A tyrosine is the landmark of this site on a phage tail protein from Gammaproteobacteria. It sits in a strand whose backbone is open to hydrogen bonding, and the starting nanobody lays its CDR3 loop along that strand.

Target sequence: MEINKQVRNQVIADLDAALVDGEGQPLIAAYFSGRGEPVTASDDGETGYLEVPAISVYMLDGESTGQDFDEEEWSSVLAVEIMDLATNQLDDDLDSFSEKVRGVIDRNYGANGLLSLCNRAGFSYVREEGAPWGSLVLTFSIEYTEEV

Starting nanobody: EVQLVESGGGLVQPGGSLRLSCAASRFLSDFYALYWVRQAPGKGLEWVSEIDVSSGSTKYPDSVKGRFTISRDNAKNTLYLQMNSLRPEDTAVYYCAALELIGRGGFRSRYIIYRGQGTLVTVSS

Folding the sequences together gives this model.
Amino acid sequence: MEINKQVRNQVIADLDAALVDGEGQPLIAAYFSGRGEPVTASDDGETGYLEVPAISVYMLDGESTGQDFDEEEWSSVLAVEIMDLATNQLDDDLDSFSEKVRGVIDRNYGANGLLSLCNRAGFSYVREEGAPWGSLVLTFSIEYTEEV
Amino acid sequence: EVQLVESGGGLVQPGGSLRLSCAASRFLSDFYALYWVRQAPGKGLEWVSEIDVSSGSTKYPDSVKGRFTISRDNAKNTLYLQMNSLRPEDTAVYYCAALELIGRGGFRSRYIIYRGQGTLVTVSS
Repeated sequence: MEINKQVRNQVIADLDAALVDGEGQPLIAAYFSGRGEPVTASDDGETGYLEVPAISVYMLDGESTGQDFDEEEWSSVLAVEIMDLATNQLDDDLDSFSEKVRGVIDRNYGANGLLSLCNRAGFSYVREEGAPWGSLVLTFSIEYTEEV
Repeated sequence: EVQLVESGGGLVQPGGSLRLSCAASRFLSDFYALYWVRQAPGKGLEWVSEIDVSSGSTKYPDSVKGRFTISRDNAKNTLYLQMNSLRPEDTAVYYCAALELIGRGGFRSRYIIYRGQGTLVTVSS
């Protein structure tokens, strides 16, 4: 859905602009619109490249909450997945980034007018099977209008 | 350029023990982190141990915690996995893996991941 792509890209733009250090350098190595992994593997599977921390922005579920001739209203779950190196400090590092993400995507967050509602919904810590990274998935209940 | 070669796999009875070795073509101290991962038949890869090179800290998932021990001998460039109280569900191809830090900028880091060819462990009566 084009509207979902626009929402994901706006969230990424807002996160990328805000998640900088004191010198203005990016804190996040890579962003993914939709599910993504921070690894680029070689064809033989014996060598890969990992660039962290990374953020993936994607949708989990969506329901139509209203329809008109040229508009459809959606209620969806936005996911912001923070991925970092799976060290013994992983959860602390993920928690630190989560506070920065939640500072950008607060209860007044509108994604430059694309969203009419954004509320915090939940979180989940995930260790990707066989991967040297783990993640924290932040979820938000969002509402928006699609012009059809 | 980096080679990791696993050995020590084989057939073992449930409740038995096995030690896996991983010979590296470079000093283990050159890596950021070292790992053992496994792939059971028809399944994806599963992380089973890690060691942070600088601190020596180790970490294990609950499925193997208390049964598996990762260790290293830097003089021999060899990583080990001691596996005790083996169960049929531990049957898998076991791979060693290494992370090499190749760049850092602020909080951002880039790594190369190396993985060996694996060694088969079969736990069966």

All structures and outcomes here are computational estimates, and none has been measured. Residues are numbered sequentially along each chain rather than by an antibody scheme, making the landmark target Tyr49. Each candidate is built from and compared with the baseline, the best design so far.

## Candidate 1: R110K

R110K, in CDR3, leaves the predicted stability of the complex about the same. Binder Arg110 rests against target Glu51 and forms a salt bridge with it. Lysine keeps the charge and the contact but loses the bridge, and binder Phe107 also parts from target Phe97. Neither loss appears costly here, but with no gain, the starting design remains the baseline.

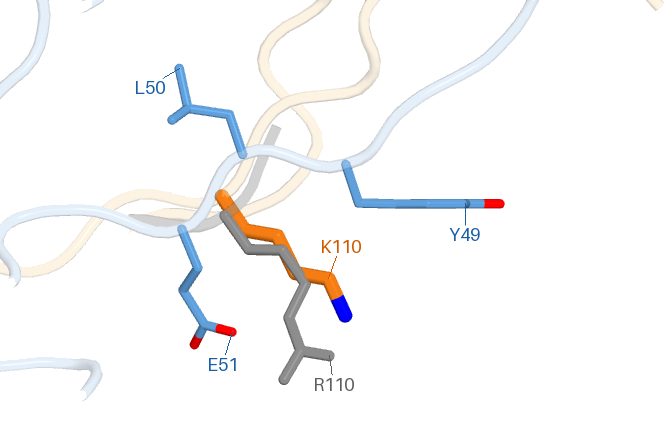
R110K beside target Tyr49, Leu50 and Glu51, with the old side chain in gray, the new one in orange and target residues in blue. Throughout, dashed lines are the polar contacts of just the one model drawn; a bond that most other predictions lack is treated as absent in the text.

## Candidate 2: I113Y

I113Y is predicted to destabilize the complex. Ile113 of CDR3 nestles among target Val39, Gly48, Leu50 and Pro132, and its backbone hydrogen-bonds to that of Gly48. The tyrosine variant cannot be placed reliably, so its contacts are unknown. A long ring with a polar tip may fit this nonpolar patch poorly.

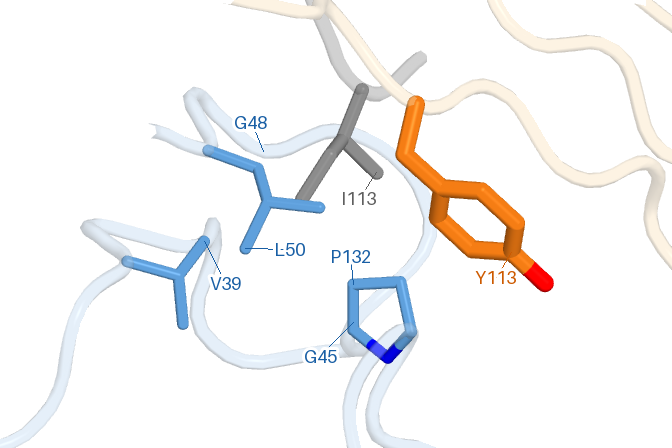
I113Y among target Val39, Gly48, Leu50 and Pro132.

## Candidate 3: L99E/R108L

The CDR3 pair L99E/R108L is far inferior by the score. In the baseline, binder Leu99 touches target Leu85 and Pro132, while binder Arg108 lies along the target loop from Pro26 to Ala29. No dependable arrangement emerges for the variant. Putting a charge beside nonpolar residues could be costly, as could shortening the side chain that spans the loop.

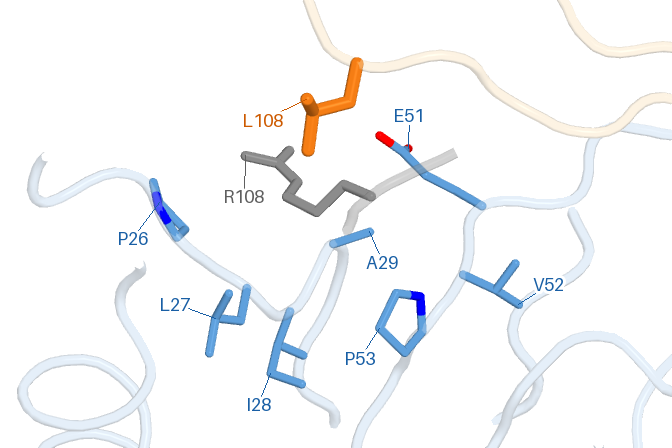
R108L laid onto the earlier pose, near target Pro26 to Ala29.

## Candidate 4: S57R/L99I/Y111L

S57R/L99I/Y111L is predicted to destabilize the complex greatly. Ser57 of CDR2 only grazes target Asn88, whereas binder Leu99 and Tyr111 both meet target Leu85, with Tyr111 also covering target Leu50 and Val52. Reshaping this hydrophobic cluster is a plausible cause, but the new geometry is uncertain and no substitution can be singled out.

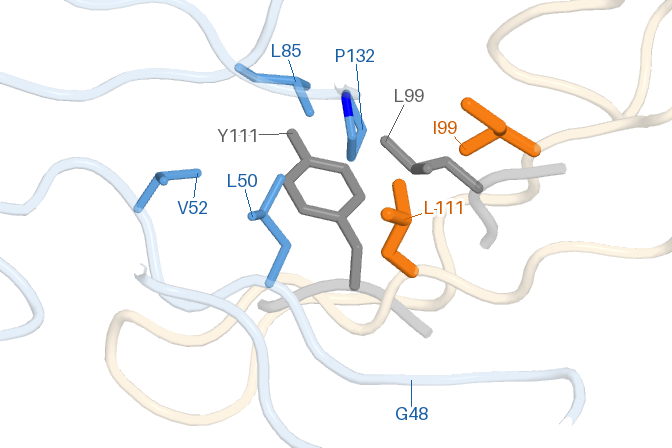
Y111L and L99I with target Leu50, Val52, Leu85 and Pro132.

## Candidate 5: S57T/I113W

By the score, S57T/I113W is inferior to the baseline. Threonine adds a methyl group at the rim, near target Asn88, and tryptophan puts a double ring where binder Ile113 meets target Val39 and Leu50. The variant's placement is unresolved. A poor fit at 113 would agree with I113Y, although S57T may contribute.

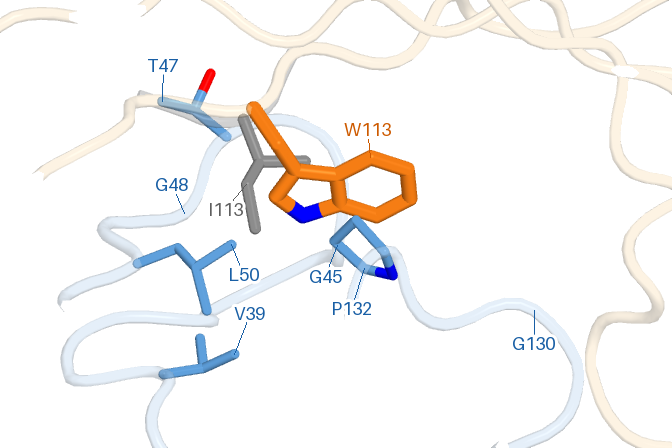
I113W with target Val39, Gly48, Leu50 and Pro132.

## Candidate 6: G105H

G105H, in CDR3, is predicted to stabilize the complex. The glycine has no consistent contact with the target, and histidine just brushes target Gln25. So light a touch explains little, though replacing a flexible glycine might also restrain the binder's loop. His105 is carried forward in the new baseline.

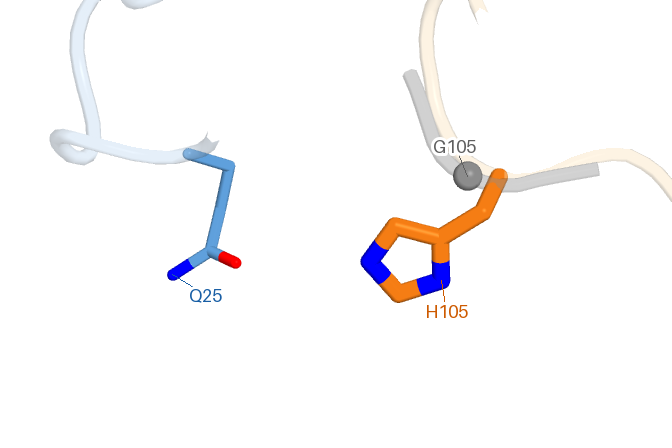
G105H beside target Gln25.

## Candidate 7: D52E/F107W/Y111W

D52E/F107W/Y111W is superior by the score. In this baseline, binder Phe107 contacts only target Leu27, and tryptophan reaches target Phe97 as well. Binder Trp111 keeps the tyrosine's backbone hydrogen bond to target Leu50 and its contact with Leu85, but loses the packing against Leu50. CDR2 position 52 makes no lasting contact with either side chain.

Elsewhere, binder Tyr35 and Glu50 settle against target Gly130, while binder Ile113 leaves target Val39. Larger rings may suit the hydrophobic surface, but the credit cannot be divided. All three substitutions enter the baseline.

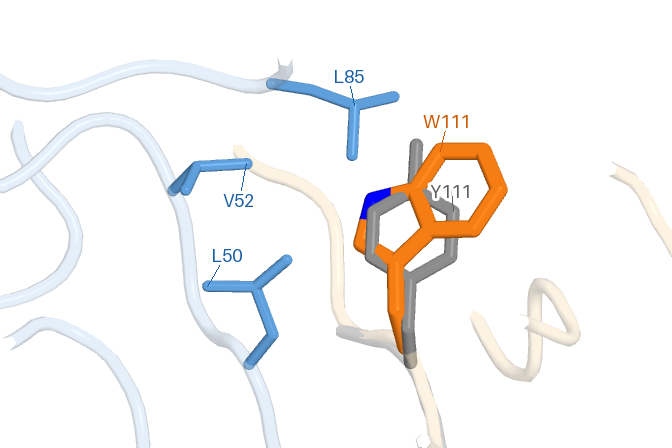
Y111W with target Leu50, Val52 and Leu85.

## Candidate 8: I112H

I112H is predicted to destabilize the complex strongly. Ile112 of CDR3 lies against target Thr47 and Tyr49, between binder residues that hydrogen-bond to the same strand. Histidine yields no trustworthy model of the interface. Its flat, polar ring probably replaces the branched hydrocarbon poorly against the tyrosine.

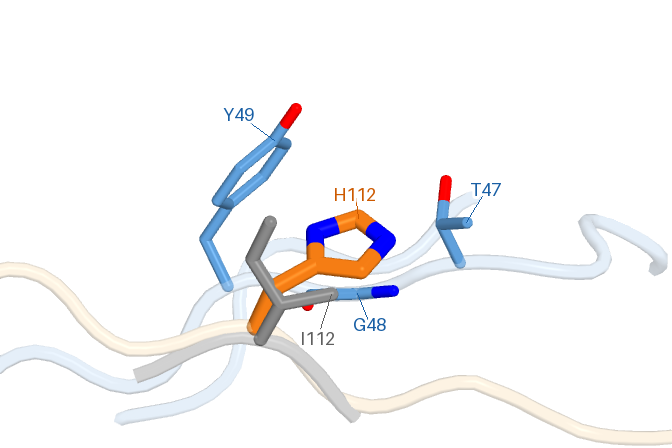
I112H laid onto the earlier pose, beside target Thr47, Gly48 and Tyr49.

## Candidate 9: R108M/S109N/I113F

The triple CDR3 substitution R108M/S109N/I113F is far inferior by the score. Binder Arg108 now hydrogen-bonds to the backbone of target Pro26, while binder Ser109 and Ile113 pair through their backbones with target Val52 and Gly48, respectively. The variant's contacts cannot be established. Methionine lacks arginine's side-chain hydrogen-bond donors, and either of the other changes could disturb the strand pairing.

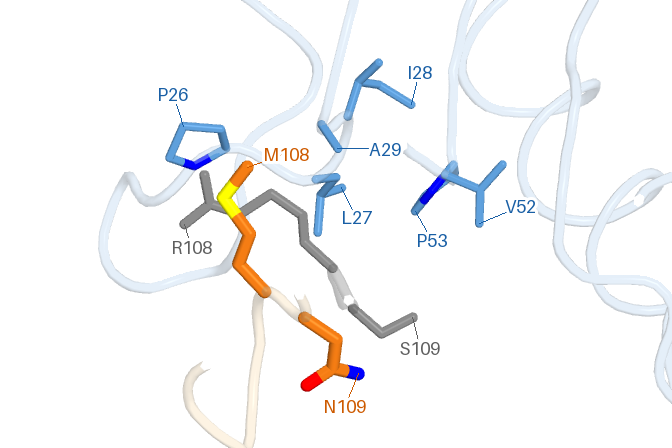
R108M and S109N near target Pro26 to Ala29, Val52 and Pro53.

## Candidate 10: R108L/Y114I

A large destabilization of the complex is predicted for R108L/Y114I. Binder Arg108 both covers and hydrogen-bonds to the target's Pro26 loop, whereas Tyr114 of CDR3 merely skims target Glu46 and Thr47. This makes the arginine the likelier loss, but the variant has no reliable placement and an effect of Y114I remains possible.

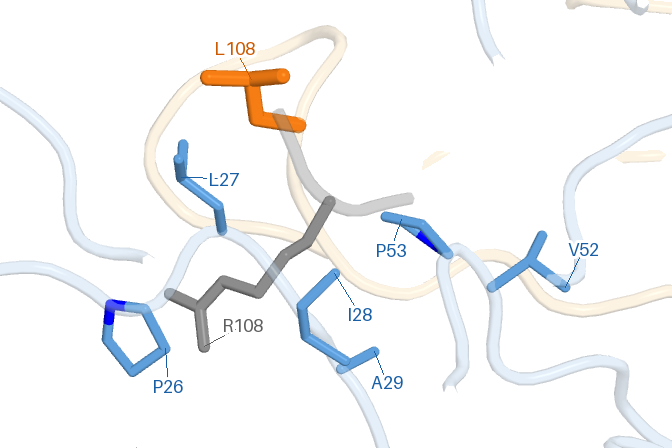
R108L with target Pro26, Leu27, Ile28 and Ala29.

## Candidate 11: I113L

I113L is far inferior to the baseline by the score. Here the one steady contact of binder Ile113 is its backbone hydrogen bond to target Gly48, which leucine could in principle keep. The variant's geometry is uncertain, and the contacts do not explain the drop. Isoleucine branches next to the backbone and favors extended strands, a feature that leucine and the aromatic replacements do not share in the same way.

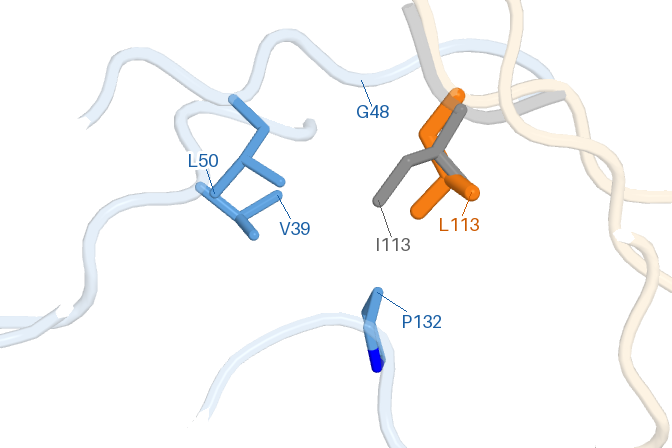
I113L laid onto the earlier pose, among target Val39, Gly48, Leu50 and Pro132.

## Candidate 12: L99A/S109V

L99A/S109V is predicted to destabilize the complex. Alanine gives up the faint contacts of binder Leu99 with target Leu50 and Leu85. The nanobody shifts, so that its Val109 sits against those two residues and bonds to the backbone of target Leu50, where Ser109 paired with Val52.

Binder Trp47 gains target Glu129, and binder Lys59 escapes the like charge of target Arg127. However, binder Glu50 and Ile102 lose target Gly130 and Tyr49, respectively. The new contacts apparently do not make up for the altered strand alignment.

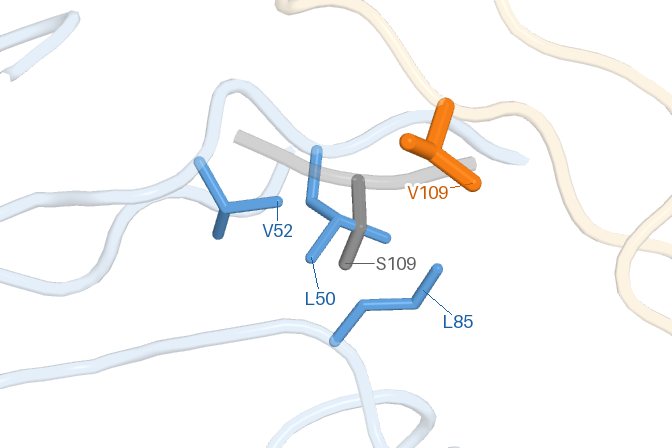
S109V with target Leu50, Val52 and Leu85, the old binder laid onto the new pose.

## Candidate 13: S29F/W107F

S29F/W107F is predicted to stabilize the complex greatly. Binder position 107 returns to phenylalanine and keeps both target Leu27 and Phe97, so a single ring appears sufficient. Position 29, in CDR1, has no persistent target contact before or after. The contacts do not account for a gain this large, which could come from either change. Both are carried into the baseline.

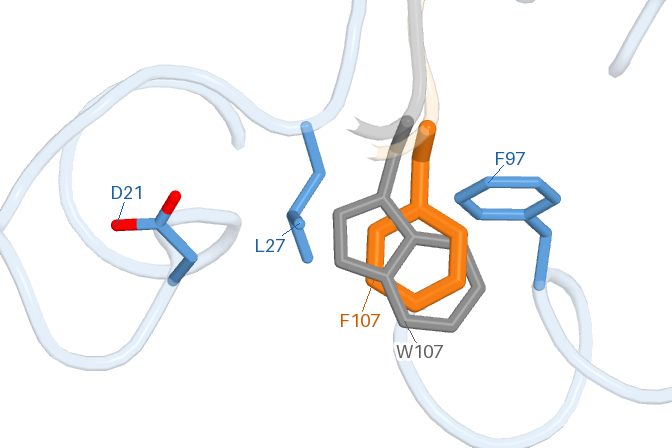
W107F with target Asp21, Leu27 and Phe97.

## Candidate 14: Y35M/E50T

By the score, Y35M/E50T is far inferior. Tyr35 of CDR1 spans target Gly130 and Pro132, while methionine retains only the proline. In CDR2, Thr50 trades the glutamate's packing against Gly130 for a hydrogen bond to its backbone, and framework Trp47 also comes to touch Gly130. A broad ring may cover this target loop better than a flexible chain, though the two effects are not separated.

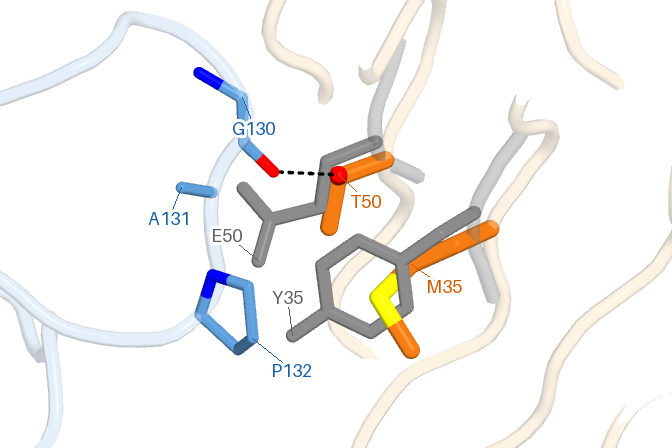
Y35M and E50T beside target Gly130, Ala131 and Pro132.

## Candidate 15: R108I

R108I is predicted to destabilize the complex severely. The binder's arginine runs along target Pro26 to Ala29 and hydrogen-bonds to the Pro26 backbone. Isoleucine is instead modelled against target Thr47 and Gly48, and binder Ile102 loses target Tyr49. This candidate isolates position 108, and suggests that holding the loop takes arginine's reach and polar tip together.

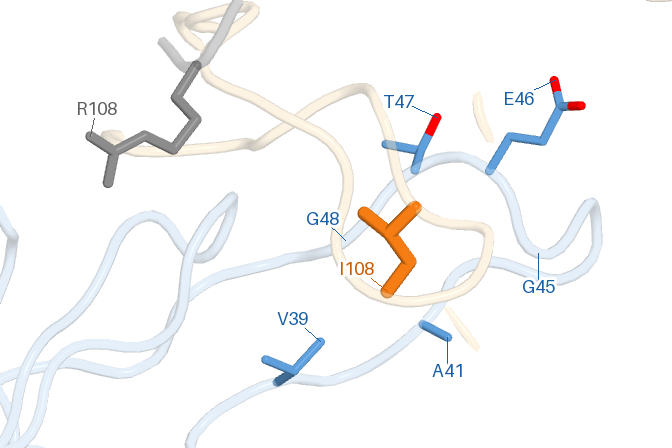
R108I near target Thr47 and Gly48, the old binder laid onto the new pose.

## Candidate 16: I102V/S109Q

I102V/S109Q, both in CDR3, is far inferior by the score. Valine trims the side chain that touches target Tyr49, and glutamine enlarges the residue paired with the backbone of target Val52. Lost packing and crowding are both plausible, but there is no convincing bound arrangement from which to judge.

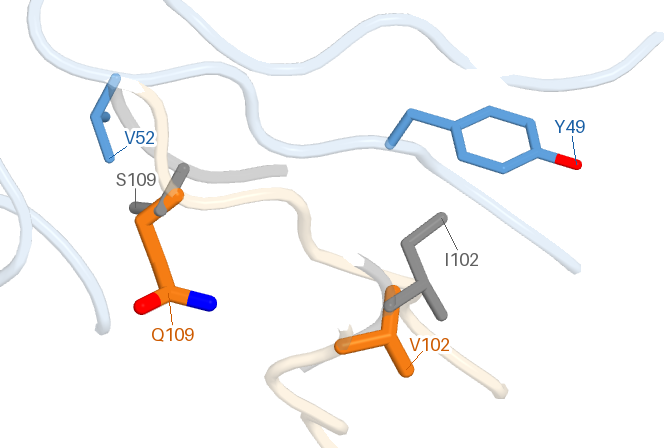
S109Q and I102V laid onto the earlier pose, with target Tyr49 and Val52.

## Candidate 17: Y32S/S109M

For Y32S/S109M, the prediction is a strongly destabilized complex. Tyr32 of CDR1 has only a glancing contact with target Thr87, while binder Ser109 supplies the backbone bond to target Val52. The new contacts are undetermined. Every larger residue tried at 109 accompanies a loss, which hints at limited room, but each comes with another substitution.

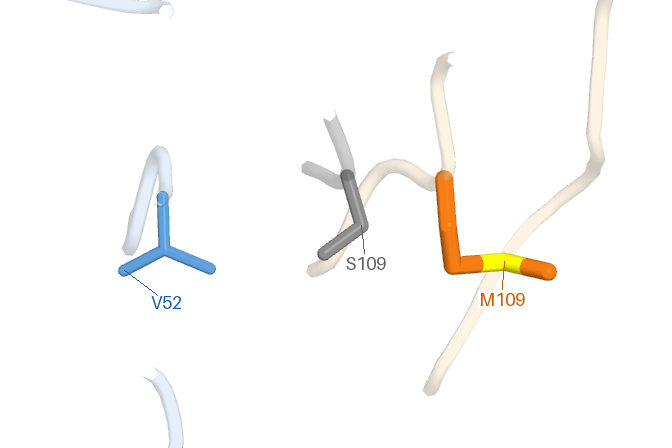
S109M laid onto the earlier pose, beside target Val52.

## Candidate 18: Y35M/K59Y

Y35M/K59Y is far inferior by the score. Replacing Lys59 of CDR2 removes a positive charge near target Arg127, which might relieve repulsion, but Y35M removes the ring that covers target Gly130 and Pro132. The variant cannot be positioned with confidence. Both candidates containing Y35M fare poorly, which points toward Tyr35 without isolating it.

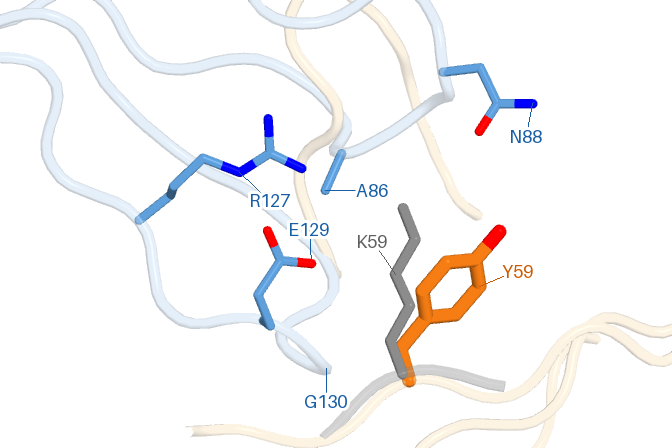
K59Y laid onto the earlier pose, near target Asn88, Arg127 and Glu129.

## The resulting design

Candidate 13 is the best overall and is far superior to the start by the score. It carries S29F/D52E/G105H/Y111W, and its interface is predicted with confidence.

Final nanobody: EVQLVESGGGLVQPGGSLRLSCAASRFLFDFYALYWVRQAPGKGLEWVSEIEVSSGSTKYPDSVKGRFTISRDNAKNTLYLQMNSLRPEDTAVYYCAALELIGRHGFRSRWIIYRGQGTLVTVSS

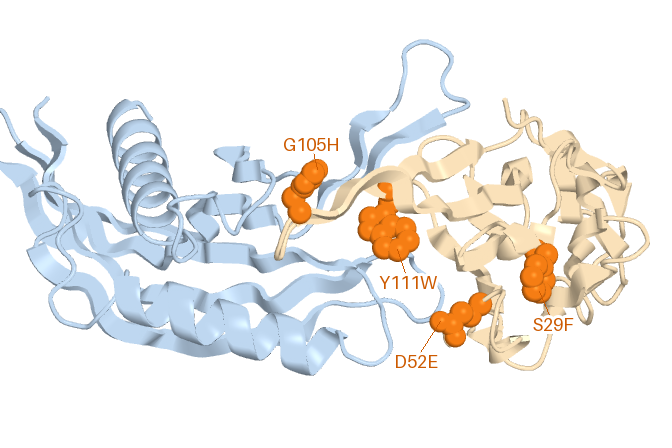
The final complex, with the target in pale blue, the binder in pale orange and side chains that differ from the start as orange spheres.

The predictions favor a binder that pairs with the target strand around Tyr49. Binder Ser109, Trp111, Ile113 and Arg115 bond through their backbones to target Val52, Leu50, Gly48 and Glu46, respectively. Single substitutions give the clearest support to three binder side chains: a long, hydrogen-bonding arginine at 108 for the target's Pro26 loop, a nonpolar isoleucine at 112 against target Thr47 and Tyr49, and another isoleucine at 113 beside target Val39. Histidine is preferred to glycine at 105, and position 110 accepts arginine or lysine opposite target Glu51.

With less certainty, the predictions favor a small serine at binder position 109 and aromatic rings around the strand: Phe107 on target Leu27 and Phe97, Trp111 on target Leu50 and Leu85, and Tyr35 on target Gly130 and Pro132. They disfavor purely hydrophobic residues at 108, histidine at 112, leucine or aromatics at 113, and changes that shift the strand pairing.